# Study guide: substitutions in a minibinder against abasic site processing protein

The target is abasic site processing protein, and the binder is a 90-residue minibinder.

Target sequence: MTGRLYITAASVEQAVPDLYVPTDVISGVNMAPRQPLSVIRLEAARPTLGNAFWGLTPPWLTVLDQAPHCARAEGLAQRPMFRDAICSRRCLVPAAGVYAWQPRPGYKQPHLITHADRRPMLLAGIWCRFHTTLTDYNDSFALITVPSPAFLEPLSDRLPALITREDAHRWLDPQTPQEAVSDMLMPASRELLGAFPVSRRVNNPREQDPSCAHPIGIMRRDKPEQEI

Starting binder sequence: ERKFKLTFQVINGNKTTTKEVIATESEIEKEIDKNVKEFAEELKKKGENVTYEVYLEQKEEDGSALYAIEFKDKNAKPVYGVVIVTPVEN

Backbone model:
């Protein structure tokens, strides 16, 4: 399950054209759930950067310590936890990469999944506003996940859904019909993805040294079918 | 066999009912069904037909999990709940 992100100031600031940035960018080499992250939402018809807690709290949930940080795309519109959010409260999480762990005998090998050209990934999310007496839990989000493409299945059976830059505005627009929303959640660019091994130091979520994201091996990419 | 704490929370308007149960790993699903059924029976006290659905929303590799519950009554708004599954520490 997706639970670690590599986020850079560049991946946020260069995520979409005409991004309004009224707040500080949240970035880090080893970002775990249960903290605020930078999210993009549509405000006054403009993509706008804001903050939301990574752990979705629907309005009827009063206990926050176990809020889900991921939501499977399958059946989203039917599940009570997510159905209202997918309808009108979509967001994007701009990231440089997503960590995943390959099972090995006796240990797990972390990998960083990126676009092959390292351009920003636009991770599909849903958000909610939860009213408390404390402002820190006002907005929250979860990443939407889809089945991994075949070449990444050894790392994880699921990945965050990626929204193309071209679809970003339509994804964010609460008026977009649900059929179009569902179509955008299909894997659009998996051939542009790669994955490379990184140091196991990233396993400790407190580790924030930039070397967590450094390759320690060759990037694997989706292989083209060989011509016969 | 590993043990887990099951924390049930049922949200009915302004009232939240909480219950905790300890179960072994193999008993988790049975204990969830048993306790959710008991909550549904309590909601039925006026002779209304209350059905429920339980959704596994999140599961971690350490066995912790989150389930969502929807209790349906034709004559009322749905009542929601959760089951929070956490490992018992050694």
């Amino acid at each position: 399950m997706t639970g670690r992100l590599y986020i850079t100031a560049a991946s946020v600031e260069q995520a979409v054209p005409d991004l309004y940035v009224p707040t500080d960018v949240i970035s880090g080499v080893n970002m775990a759930p249960r903290q605020p992250l930078s999210v993009i939402r549509l405000e006054a018809a403009r993509p706008t950067l804001g903050n939301a807690f990574w752990g979705l709290t629907p309005p009827w949930l009063t206990v926050l310590d176990q809020a889900p940080h991921c939501a499977r795309a399958e059946g989203l519109a039917q599940r009570p936890m997510f159905r209202d959010a997918i309808c009108s409260r979509r967001c994007l999480v701009p990231a440089a990469g997503v960590y995943a762990w390959q099972p090995r005998p006796g240990y797990k090998q972390p990998h960083l999944i990126t676009h092959a050209d390292r351009r920003p990934m636009l991770l599909a999310g849903i958000w909610c506003r939860f009213h408390t007496t404390l402002t820190d839990y006002n907005d929250s989000f979860a990443l939407i996940t889809v089945p991994s493409p075949a070449f990444l299945e050894p790392l994880s059976d699921r990945l965050p859904a990626l929204i193309t830059r071209e679809d970003a505005h339509r994804w964010l627009d609460p008026q977009t019909p649900q059929e179009a929303v569902s179509d955008m959640l299909m894997p659009a660019s998996r051939e542009l993805l790669g994955a490379f091994p990184v140091s196991r130091r990233v396993n400790n979520p407190r580790e924030q040294d930039p070397s967590c994201a450094h390759p320690i091996g060759i990037m694997r990419r989706d292989k083209p079918e060989q011509e016969i | 066999e590993r043990k887990f704490k099951l924390t049930f929370q049922v949200i009915n308007g302004n009232k939240t009912t909480t219950k905790e149960v300890i179960a072994t790993e193999s008993e988790i699903e049975k204990e969830i069904d048993k306790n959710v059924k008991e909550f549904a029976e309590e909601l039925k006290k006026k002779g209304e037909n209350v059905t429920y659905e339980v959704y596994l929303e999140q599961k971690e590799e350490d066995g912790s999990a989150l389930y969502a519950i929807e209790f349906k009554d034709k004559n009322a708004k749905p009542v929601y709940g959760v089951v929070i599954v956490t490992p018992v520490e050694n």

Every structure and every effect below is computed, taken from a structure prediction model's scoring of the interface, and none of it is measured.

## Round 1: positions 55 and 84

Q: In the binder, Tyr55 on strand 3 rests against target Arg79 and Pro80, and Ile84 on strand 5 sits against target Val63 and Gln66. Determine whether binding rises after methionine in place of Tyr55 and phenylalanine in place of Ile84.

A: No, it is predicted to fall, so the starting design remains the best design so far. The model does not settle on a clear placement for either new side chain. Phenylalanine is bulkier than isoleucine and may not fit beside Val63, but the two substitutions are not separated here.

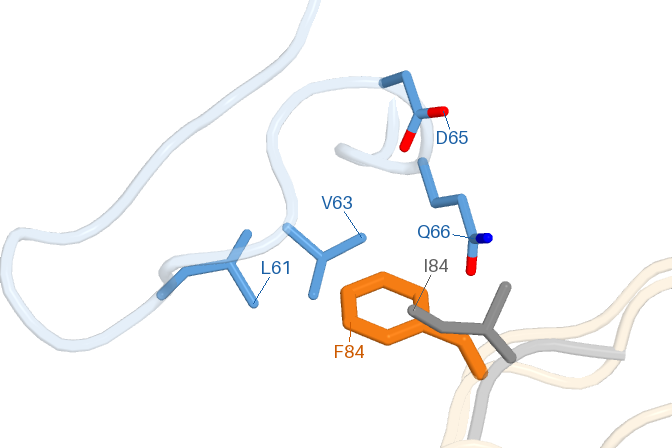
Phenylalanine in place of binder Ile84, with the old side chain gray, the new one orange, and target Leu61, Val63, Asp65 and Gln66 blue. These views use one predicted model apiece and draw its polar contacts as dashes; the discussion ignores those that don't recur across predictions.

## Round 2: positions 11 and 70

Q: Ile11 on strand 1 only grazes target Trp60 and Thr62. Glu70 on strand 4 lies against target Pro80 and forms a salt bridge with target Arg83. Would the variant with valine in place of Ile11 and aspartate in place of Glu70 bind the target weaker than the best design so far, or stronger?

A: Stronger, most likely, by prediction, and both substitutions are carried forward. Asp70 keeps the contact with Pro80 and the salt bridge with Arg83, while Val11 still grazes Trp60. Aspartate preserves the negative charge that Arg83 favors, but the contacts do not show where the gain comes from.

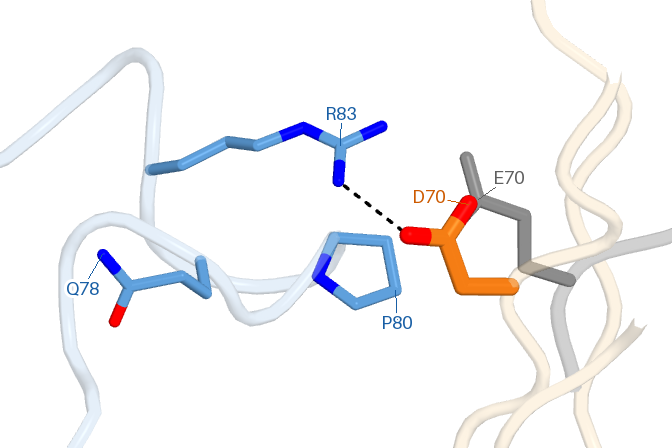
Aspartate in place of binder Glu70, with target Gln78, Pro80 and Arg83.

## Round 3: positions 7, 9, 58 and 84

Q: Thr7 has no steady partner on the target, and Gln9 hydrogen-bonds to target Thr62. Gln58, on strand 3, touches target Met1 and Pro68 and hydrogen-bonds to both the side chain and the backbone of target His69. Ile84 is still against Val63 and Gln66. Is a variant with isoleucine in place of Thr7, lysine in place of Gln9, aspartate in place of Gln58 and phenylalanine in place of Ile84 something I'd regret ordering, binding-wise?

A: Probably; predicted binding gets much worse, and none of the four is kept. The new side chains have no reliable placement. Aspartate is shorter than glutamine and lacks its amide, so the bonds to His69 may be lost, though four changes at once leave the blame unassigned.

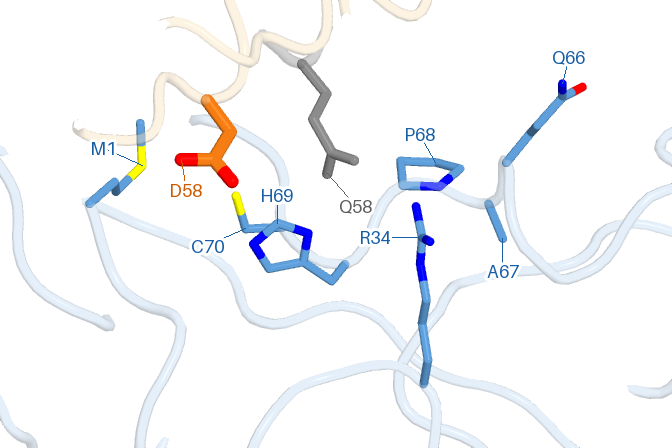
Aspartate in place of binder Gln58, with target Met1, Arg34, Gln66, Ala67, Pro68, His69 and Cys70.

## Round 4: positions 56 and 59

Q: Leu56 on strand 3 hydrogen-bonds to target Arg72 through its own backbone, and nearby Lys59 makes only marginal contact with target Met1. Determine whether binding rises after glutamine in place of Leu56 and tryptophan in place of Lys59.

A: No, it is predicted to fall sharply, and the best design so far stands. Neither new residue is placed with confidence. Tryptophan is very large for a spot with so light a contact, so crowding is a possible cause, but the pair is not separated.

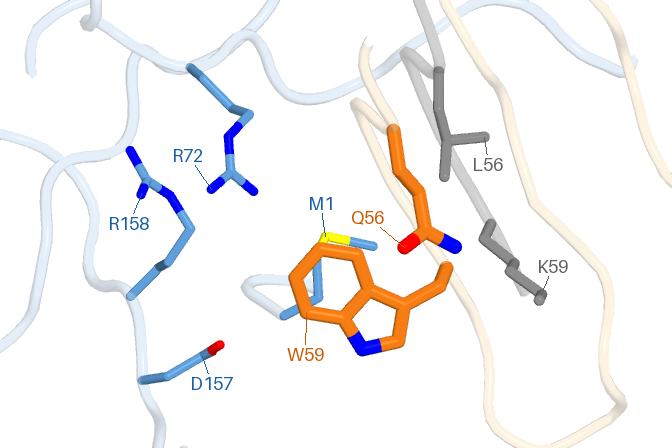
Tryptophan in place of binder Lys59 and glutamine in place of binder Leu56, with target Met1, Arg72, Asp157 and Arg158.

## Round 5: positions 68 and 80

Q: Ala68 on strand 4 brushes target Pro80 and Met81. Tyr80 on strand 5 lies against target Trp60 and Pro80 and hydrogen-bonds to target Arg83. Would the variant with histidine in place of Ala68 and phenylalanine in place of Tyr80 bind the target weaker than the best design so far, or stronger?

A: Weaker, most likely, and by a large predicted margin; both substitutions are dropped. The model gives no trustworthy position for either. Histidine is much larger than alanine and may crowd the surface around Met81, though the change at position 80 could matter as well.

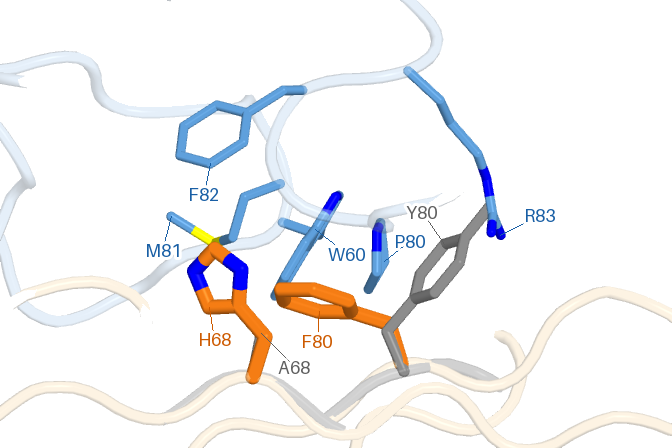
Phenylalanine in place of binder Tyr80 and histidine in place of binder Ala68, laid onto the earlier design's pose, with target Trp60, Pro80, Met81, Phe82 and Arg83.

## Round 6: positions 59 and 69

Q: Lys59 makes slight contact with target Met1, and Ile69 on strand 4 does the same with target Pro80. Is a variant with glutamine in place of Lys59 and phenylalanine in place of Ile69 something I'd regret ordering, binding-wise?

A: No, it improves predicted binding, and both substitutions join the best design so far. Gln59 and Phe69 touch their old partners as lightly as before. Elsewhere, binder Leu66 now reaches target Leu64, and Ile84 exchanges Val63 for Leu64. These small shifts do not reveal which substitution helps.

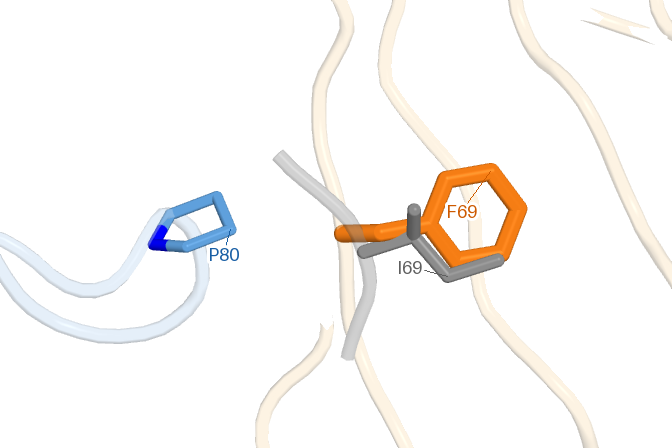
Phenylalanine in place of binder Ile69, with target Pro80.

## Round 7: positions 11 and 66

Q: Val11 grazes target Trp60 and Leu61, while Leu66 on strand 4 nestles against target Leu64 and Pro68. Determine whether binding rises after leucine in place of Val11 and methionine in place of Leu66.

A: No, it is predicted to fall by a large amount, and the best design so far is unchanged. Leu11 sits more firmly on Trp60, and Met66 trades Leu64 for Leu61 and Met81 while keeping Pro68. Gln9 gains a hydrogen bond to the backbone of Trp60, but Glu57 loses a salt bridge with target Arg72 and Ala68 loses Met81. This mixture does not explain so large a drop.

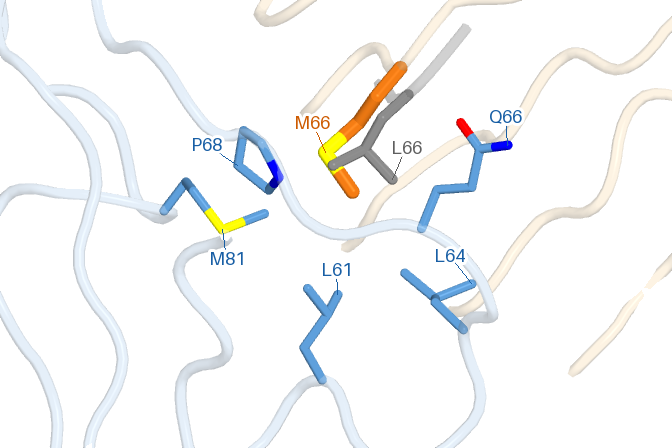
Methionine in place of binder Leu66, with target Leu61, Leu64, Gln66, Pro68 and Met81.

## Round 8: positions 57 and 80

Q: Glu57 on strand 3 forms salt bridges with target Arg72 and Arg79 and also touches Phe82. Tyr80 lies against target Trp60 and Pro80. Would the variant with aspartate in place of Glu57 and histidine in place of Tyr80 bind the target weaker than the best design so far, or stronger?

A: Weaker, most likely, and the predicted loss is large; neither substitution is kept. Asp57 contacts Met81 and Phe82 but makes neither salt bridge, and His80 keeps only Trp60. Aspartate's shorter side chain probably costs the charge pairing with the arginines, though position 80 changes too.

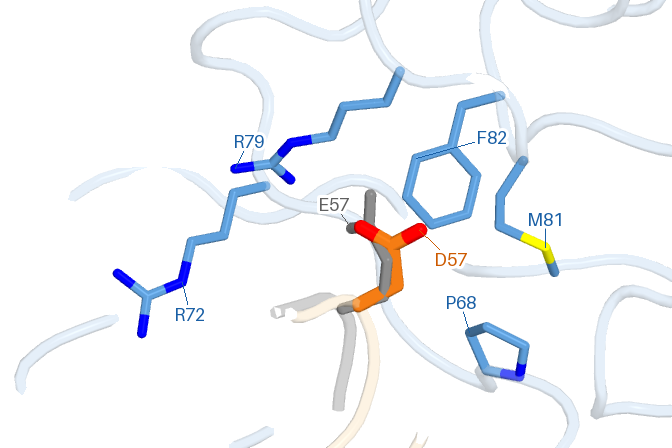
Aspartate in place of binder Glu57, with target Pro68, Arg72, Arg79, Met81 and Phe82.

## Round 9: positions 56 and 80

Q: Leu56 still bonds to target Arg72 through its backbone, and Tyr80 still meets target Trp60 and Pro80. Is a variant with histidine in place of Leu56 and proline in place of Tyr80 something I'd regret ordering, binding-wise?

A: No, it improves predicted binding, and both substitutions are carried forward. His56 keeps the backbone bond to Arg72, and binder Pro80 stays against Trp60. Val11 now also settles on Trp60, Leu66 reaches Met81, and binder Pro78 meets Arg83. Proline's compact, nonpolar ring plausibly suits Trp60, but the round does not isolate it.

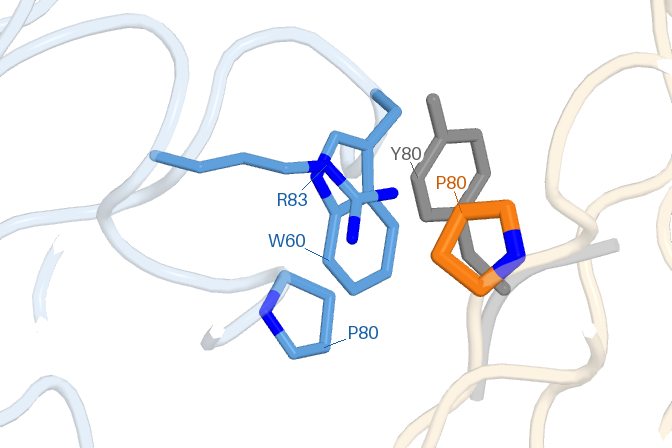
Proline in place of binder Tyr80, with target Trp60, Pro80 and Arg83.

## Round 10: positions 32 and 42

Q: Ile32 and Glu42 lie on helix 1, and neither has a steady contact with the target. Determine whether binding rises after valine in place of Ile32 and aspartate in place of Glu42.

A: No, it is predicted to stay about flat, and the best design so far is retained without them. The new residues do not meet the target either. Both substitutions are mild and away from the interface, which probably explains the silence.

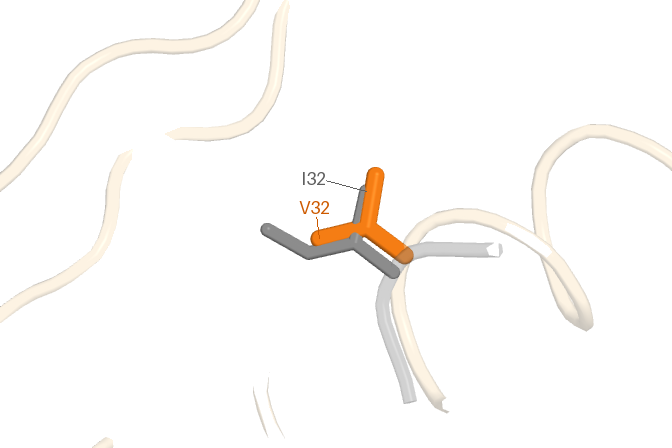
Valine in place of binder Ile32, with no target residue close enough to be drawn.

## Round 11: positions 65 and 81

Q: Ala65 on strand 4 skims target Gln66, and Gly81 on strand 5 skims target Trp60. Would the variant with tyrosine in place of Ala65 and phenylalanine in place of Gly81 bind the target weaker than the best design so far, or stronger?

A: Weaker, most likely, with a large predicted loss, so both are set aside. The model cannot place either ring reliably. Each substitution puts a large aromatic where a very small residue sits close to the target, so a clash is a fair inference for one or both.

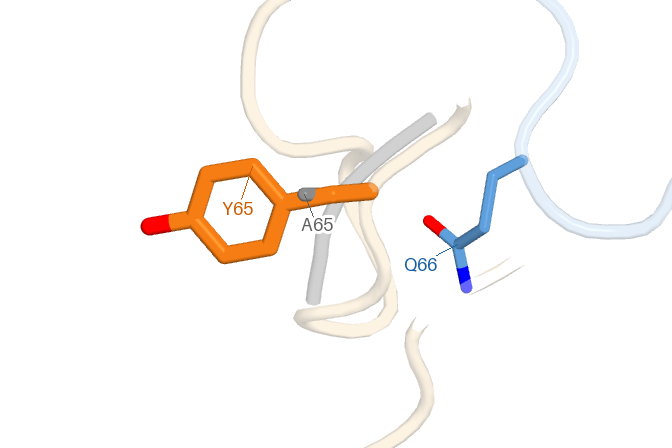
Tyrosine in place of binder Ala65, laid onto the earlier design's pose, with target Gln66.

## Round 12: positions 55 and 57

Q: Tyr55 rests against target Arg79 and Pro80. Glu57 now has its salt bridge with Arg79 alone and touches Phe82. Is a variant with phenylalanine in place of Tyr55 and aspartate in place of Glu57 something I'd regret ordering, binding-wise?

A: Probably; predicted binding gets worse, and the best design so far stays as it is. Phe55 keeps its partners and adds Gln78, while Asp57 keeps the salt bridge and adds Met81. Ser64 and Leu66 gain contact with Gln66, but His56 loses its backbone bond to Arg72. That lost bond may contribute, although the other contacts look no poorer.

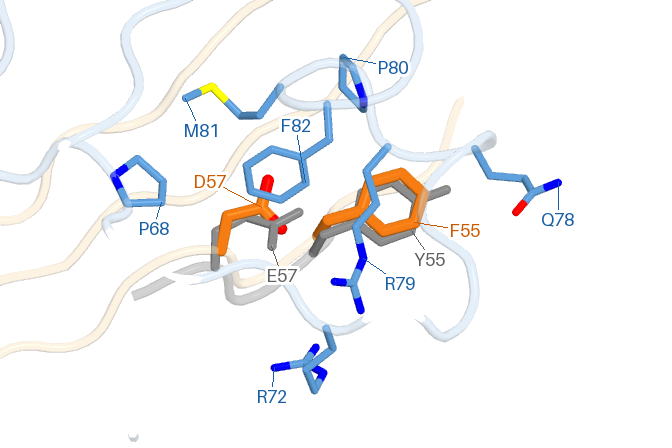
Aspartate in place of binder Glu57 and phenylalanine in place of binder Tyr55, with target Pro68, Arg72, Gln78, Arg79, Pro80, Met81 and Phe82.

## Round 13: positions 57, 58, 65 and 78

Q: Glu57 pairs with target Arg79 and touches Phe82, Gln58 lies against Pro68, Ala65 skims Gln66, and binder Pro78, in a loop, meets Arg83. Determine whether binding rises after leucine in place of Glu57, methionine in place of Gln58, valine in place of Ala65 and lysine in place of Pro78.

A: No, it is predicted to fall steeply, and all four are discarded. None of the new side chains is placed with confidence. Leucine carries no charge to pair with Arg79, a likely part of the loss, but the four are not told apart.

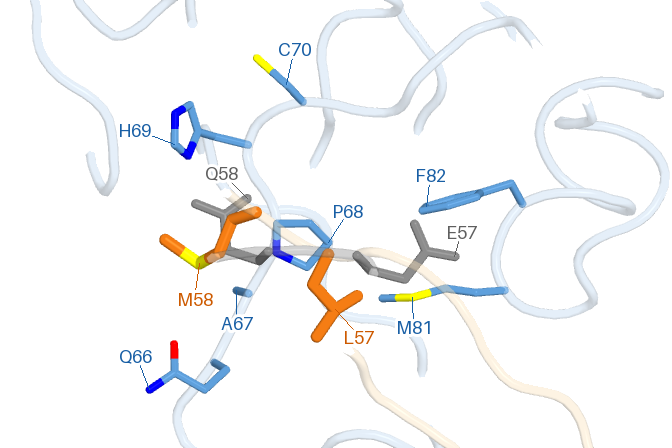
Methionine in place of binder Gln58 and leucine in place of binder Glu57, with target Gln66, Ala67, Pro68, His69, Cys70, Met81 and Phe82.

## Round 14: positions 65 and 70

Q: Ala65 skims target Gln66, and Asp70 touches target Pro80 while holding its salt bridge with Arg83. Would the variant with tyrosine in place of Ala65 and glutamate in place of Asp70 bind the target weaker than the best design so far, or stronger?

A: Weaker, most likely, and again the predicted loss is large; Ala65 and Asp70 stay. Neither replacement has a dependable position. Glutamate keeps the charge, so tyrosine's bulk at position 65 is the likelier culprit, but this remains an inference.

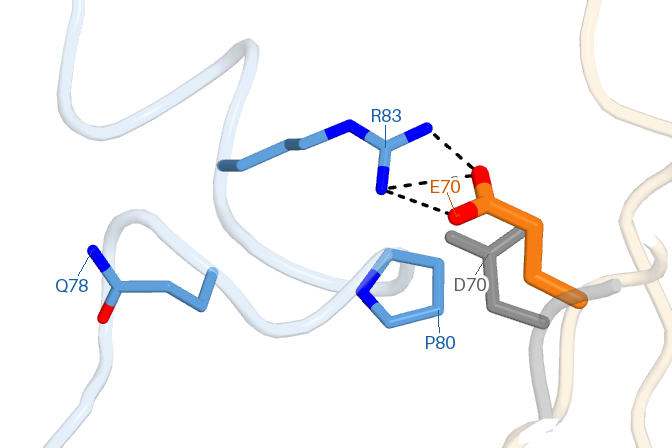
Glutamate in place of binder Asp70, with target Gln78, Pro80 and Arg83.

## Round 15: positions 57 and 81

Q: Glu57 pairs with target Arg79 and touches Phe82, and Gly81 skims target Trp60. Is a variant with glutamine in place of Glu57 and lysine in place of Gly81 something I'd regret ordering, binding-wise?

A: Probably; predicted binding gets far worse, and neither is kept. Both new side chains are left without a firm placement. Glutamine is close to glutamate in size but uncharged, so it cannot form the salt bridge, though lysine's bulk at position 81 may share the blame.

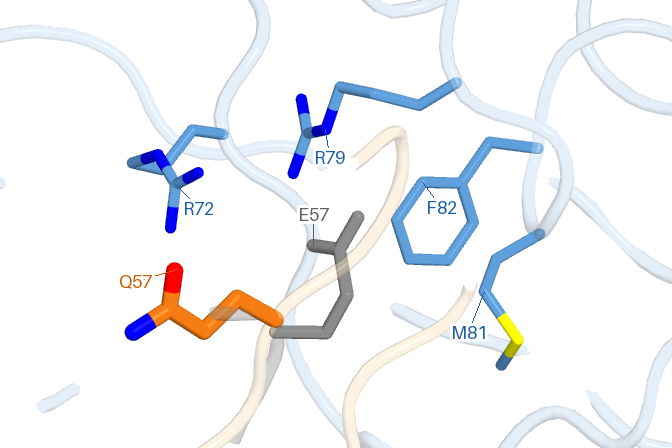
Glutamine in place of binder Glu57, laid onto the earlier design's pose, with target Arg72, Arg79, Met81 and Phe82.

## Round 16: positions 38, 44, 60 and 84

Q: Glu38 and Lys44 on helix 1 have no steady target contact. Glu60 on strand 3 grazes target Arg34 and Gln66, and Ile84 sits against Leu64 and Gln66. Determine whether binding rises after leucine in place of Glu38, arginine in place of Lys44, leucine in place of Glu60 and leucine in place of Ile84.

A: Yes, it is predicted to rise, and all four join the best design so far. The helix residues still miss the target, Leu60 grazes Gln66 and His69, and Leu84 moves to Asp65. Gln9 gains Leu61 and Ser64 gains a hydrogen bond to Gln66, while Leu66 loses Met81. The contacts do not show which substitution matters.

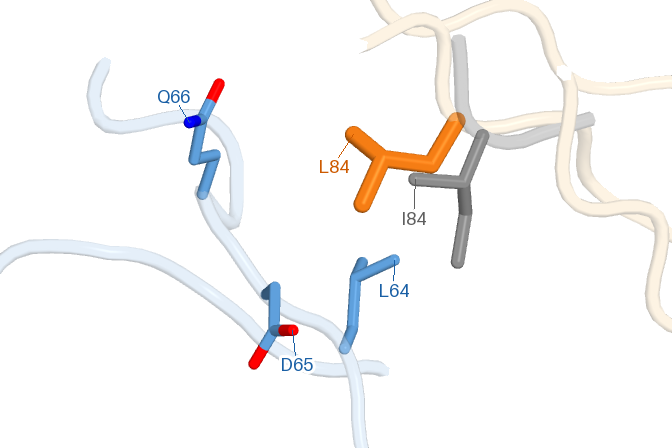
Leucine in place of binder Ile84, with target Leu64, Asp65 and Gln66.

## Round 17: positions 11 and 55

Q: Val11 lies against target Trp60, and Tyr55 against target Arg79 and Pro80. Would the variant with isoleucine in place of Val11 and phenylalanine in place of Tyr55 bind the target weaker than the best design so far, or stronger?

A: Weaker, most likely, by prediction, so Val11 and Tyr55 remain. Both new residues keep their predecessors' partners, but Gln9 loses Leu61 and Leu84 loses Asp65. Phenylalanine lacks tyrosine's polar hydroxyl, which may matter beside Arg79, though isoleucine could equally be at fault.

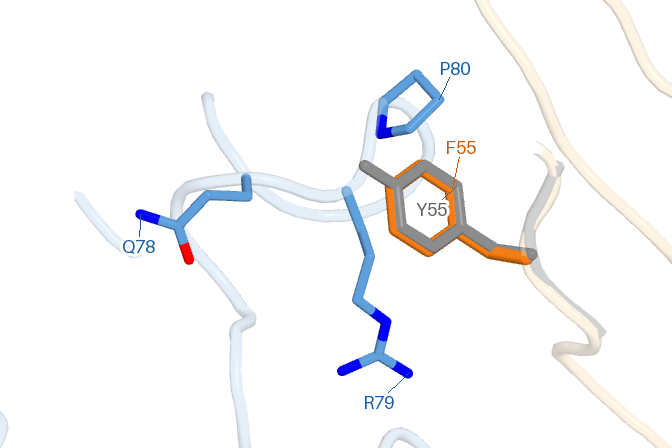
Phenylalanine in place of binder Tyr55, with target Gln78, Arg79 and Pro80.

## The final design

The best design overall is the one reached in round 16, and it is predicted to bind far better than the starting design.

Final binder sequence: ERKFKLTFQVVNGNKTTTKEVIATESEIEKEIDKNVKLFAEELRKKGENVTYEVYHEQQLEDGSALYAFDFKDKNAKPVPGVVLVTPVEN

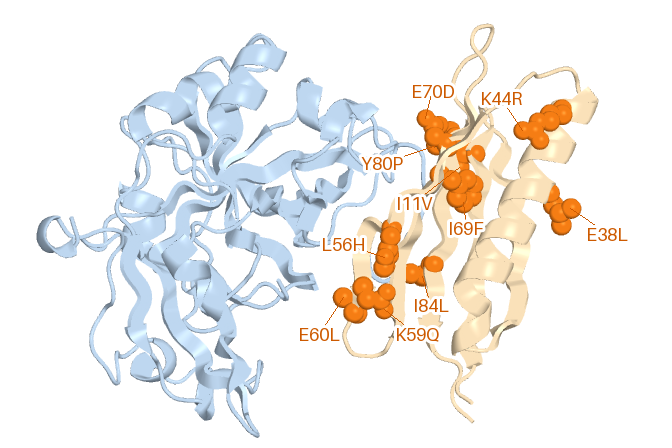
The whole final complex, with the target pale blue, the binder pale orange, and the side chains that differ from the start shown as orange spheres.

## What this target wants from a binder

The predictions favor negative charge facing the target's arginines. Glu57 pairs with Arg79, and every replacement tried there, whether aspartate, leucine or glutamine, comes in a losing variant. Asp70 pairs with Arg83; glutamate can make the same bridge, but the aspartate versions score better in company with other changes. Binder Lys72 lies close to Arg83 with like charge, an untested weak point.

At position 58, the predictions favor glutamine, whose side chain hydrogen-bonds to His69 and to the backbone of Gln66 and His69. Tyr55, beside Arg79 and Pro80, outlasts both methionine and phenylalanine, always in paired tests.

Around Trp60 and Leu61, modest nonpolar residues are favored: Val11, Pro80 and Val82. Leu66 suits Leu64 and Pro68, and position 84 appears to accept isoleucine or leucine but not phenylalanine.

The clearest thing to avoid is bulk at positions 65, 68 and 81, where alanine, alanine and glycine sit close to the target and every variant with a larger residue is predicted to do far worse. Because nearly every round combines substitutions, these lessons are best held as leanings until each change is tested alone.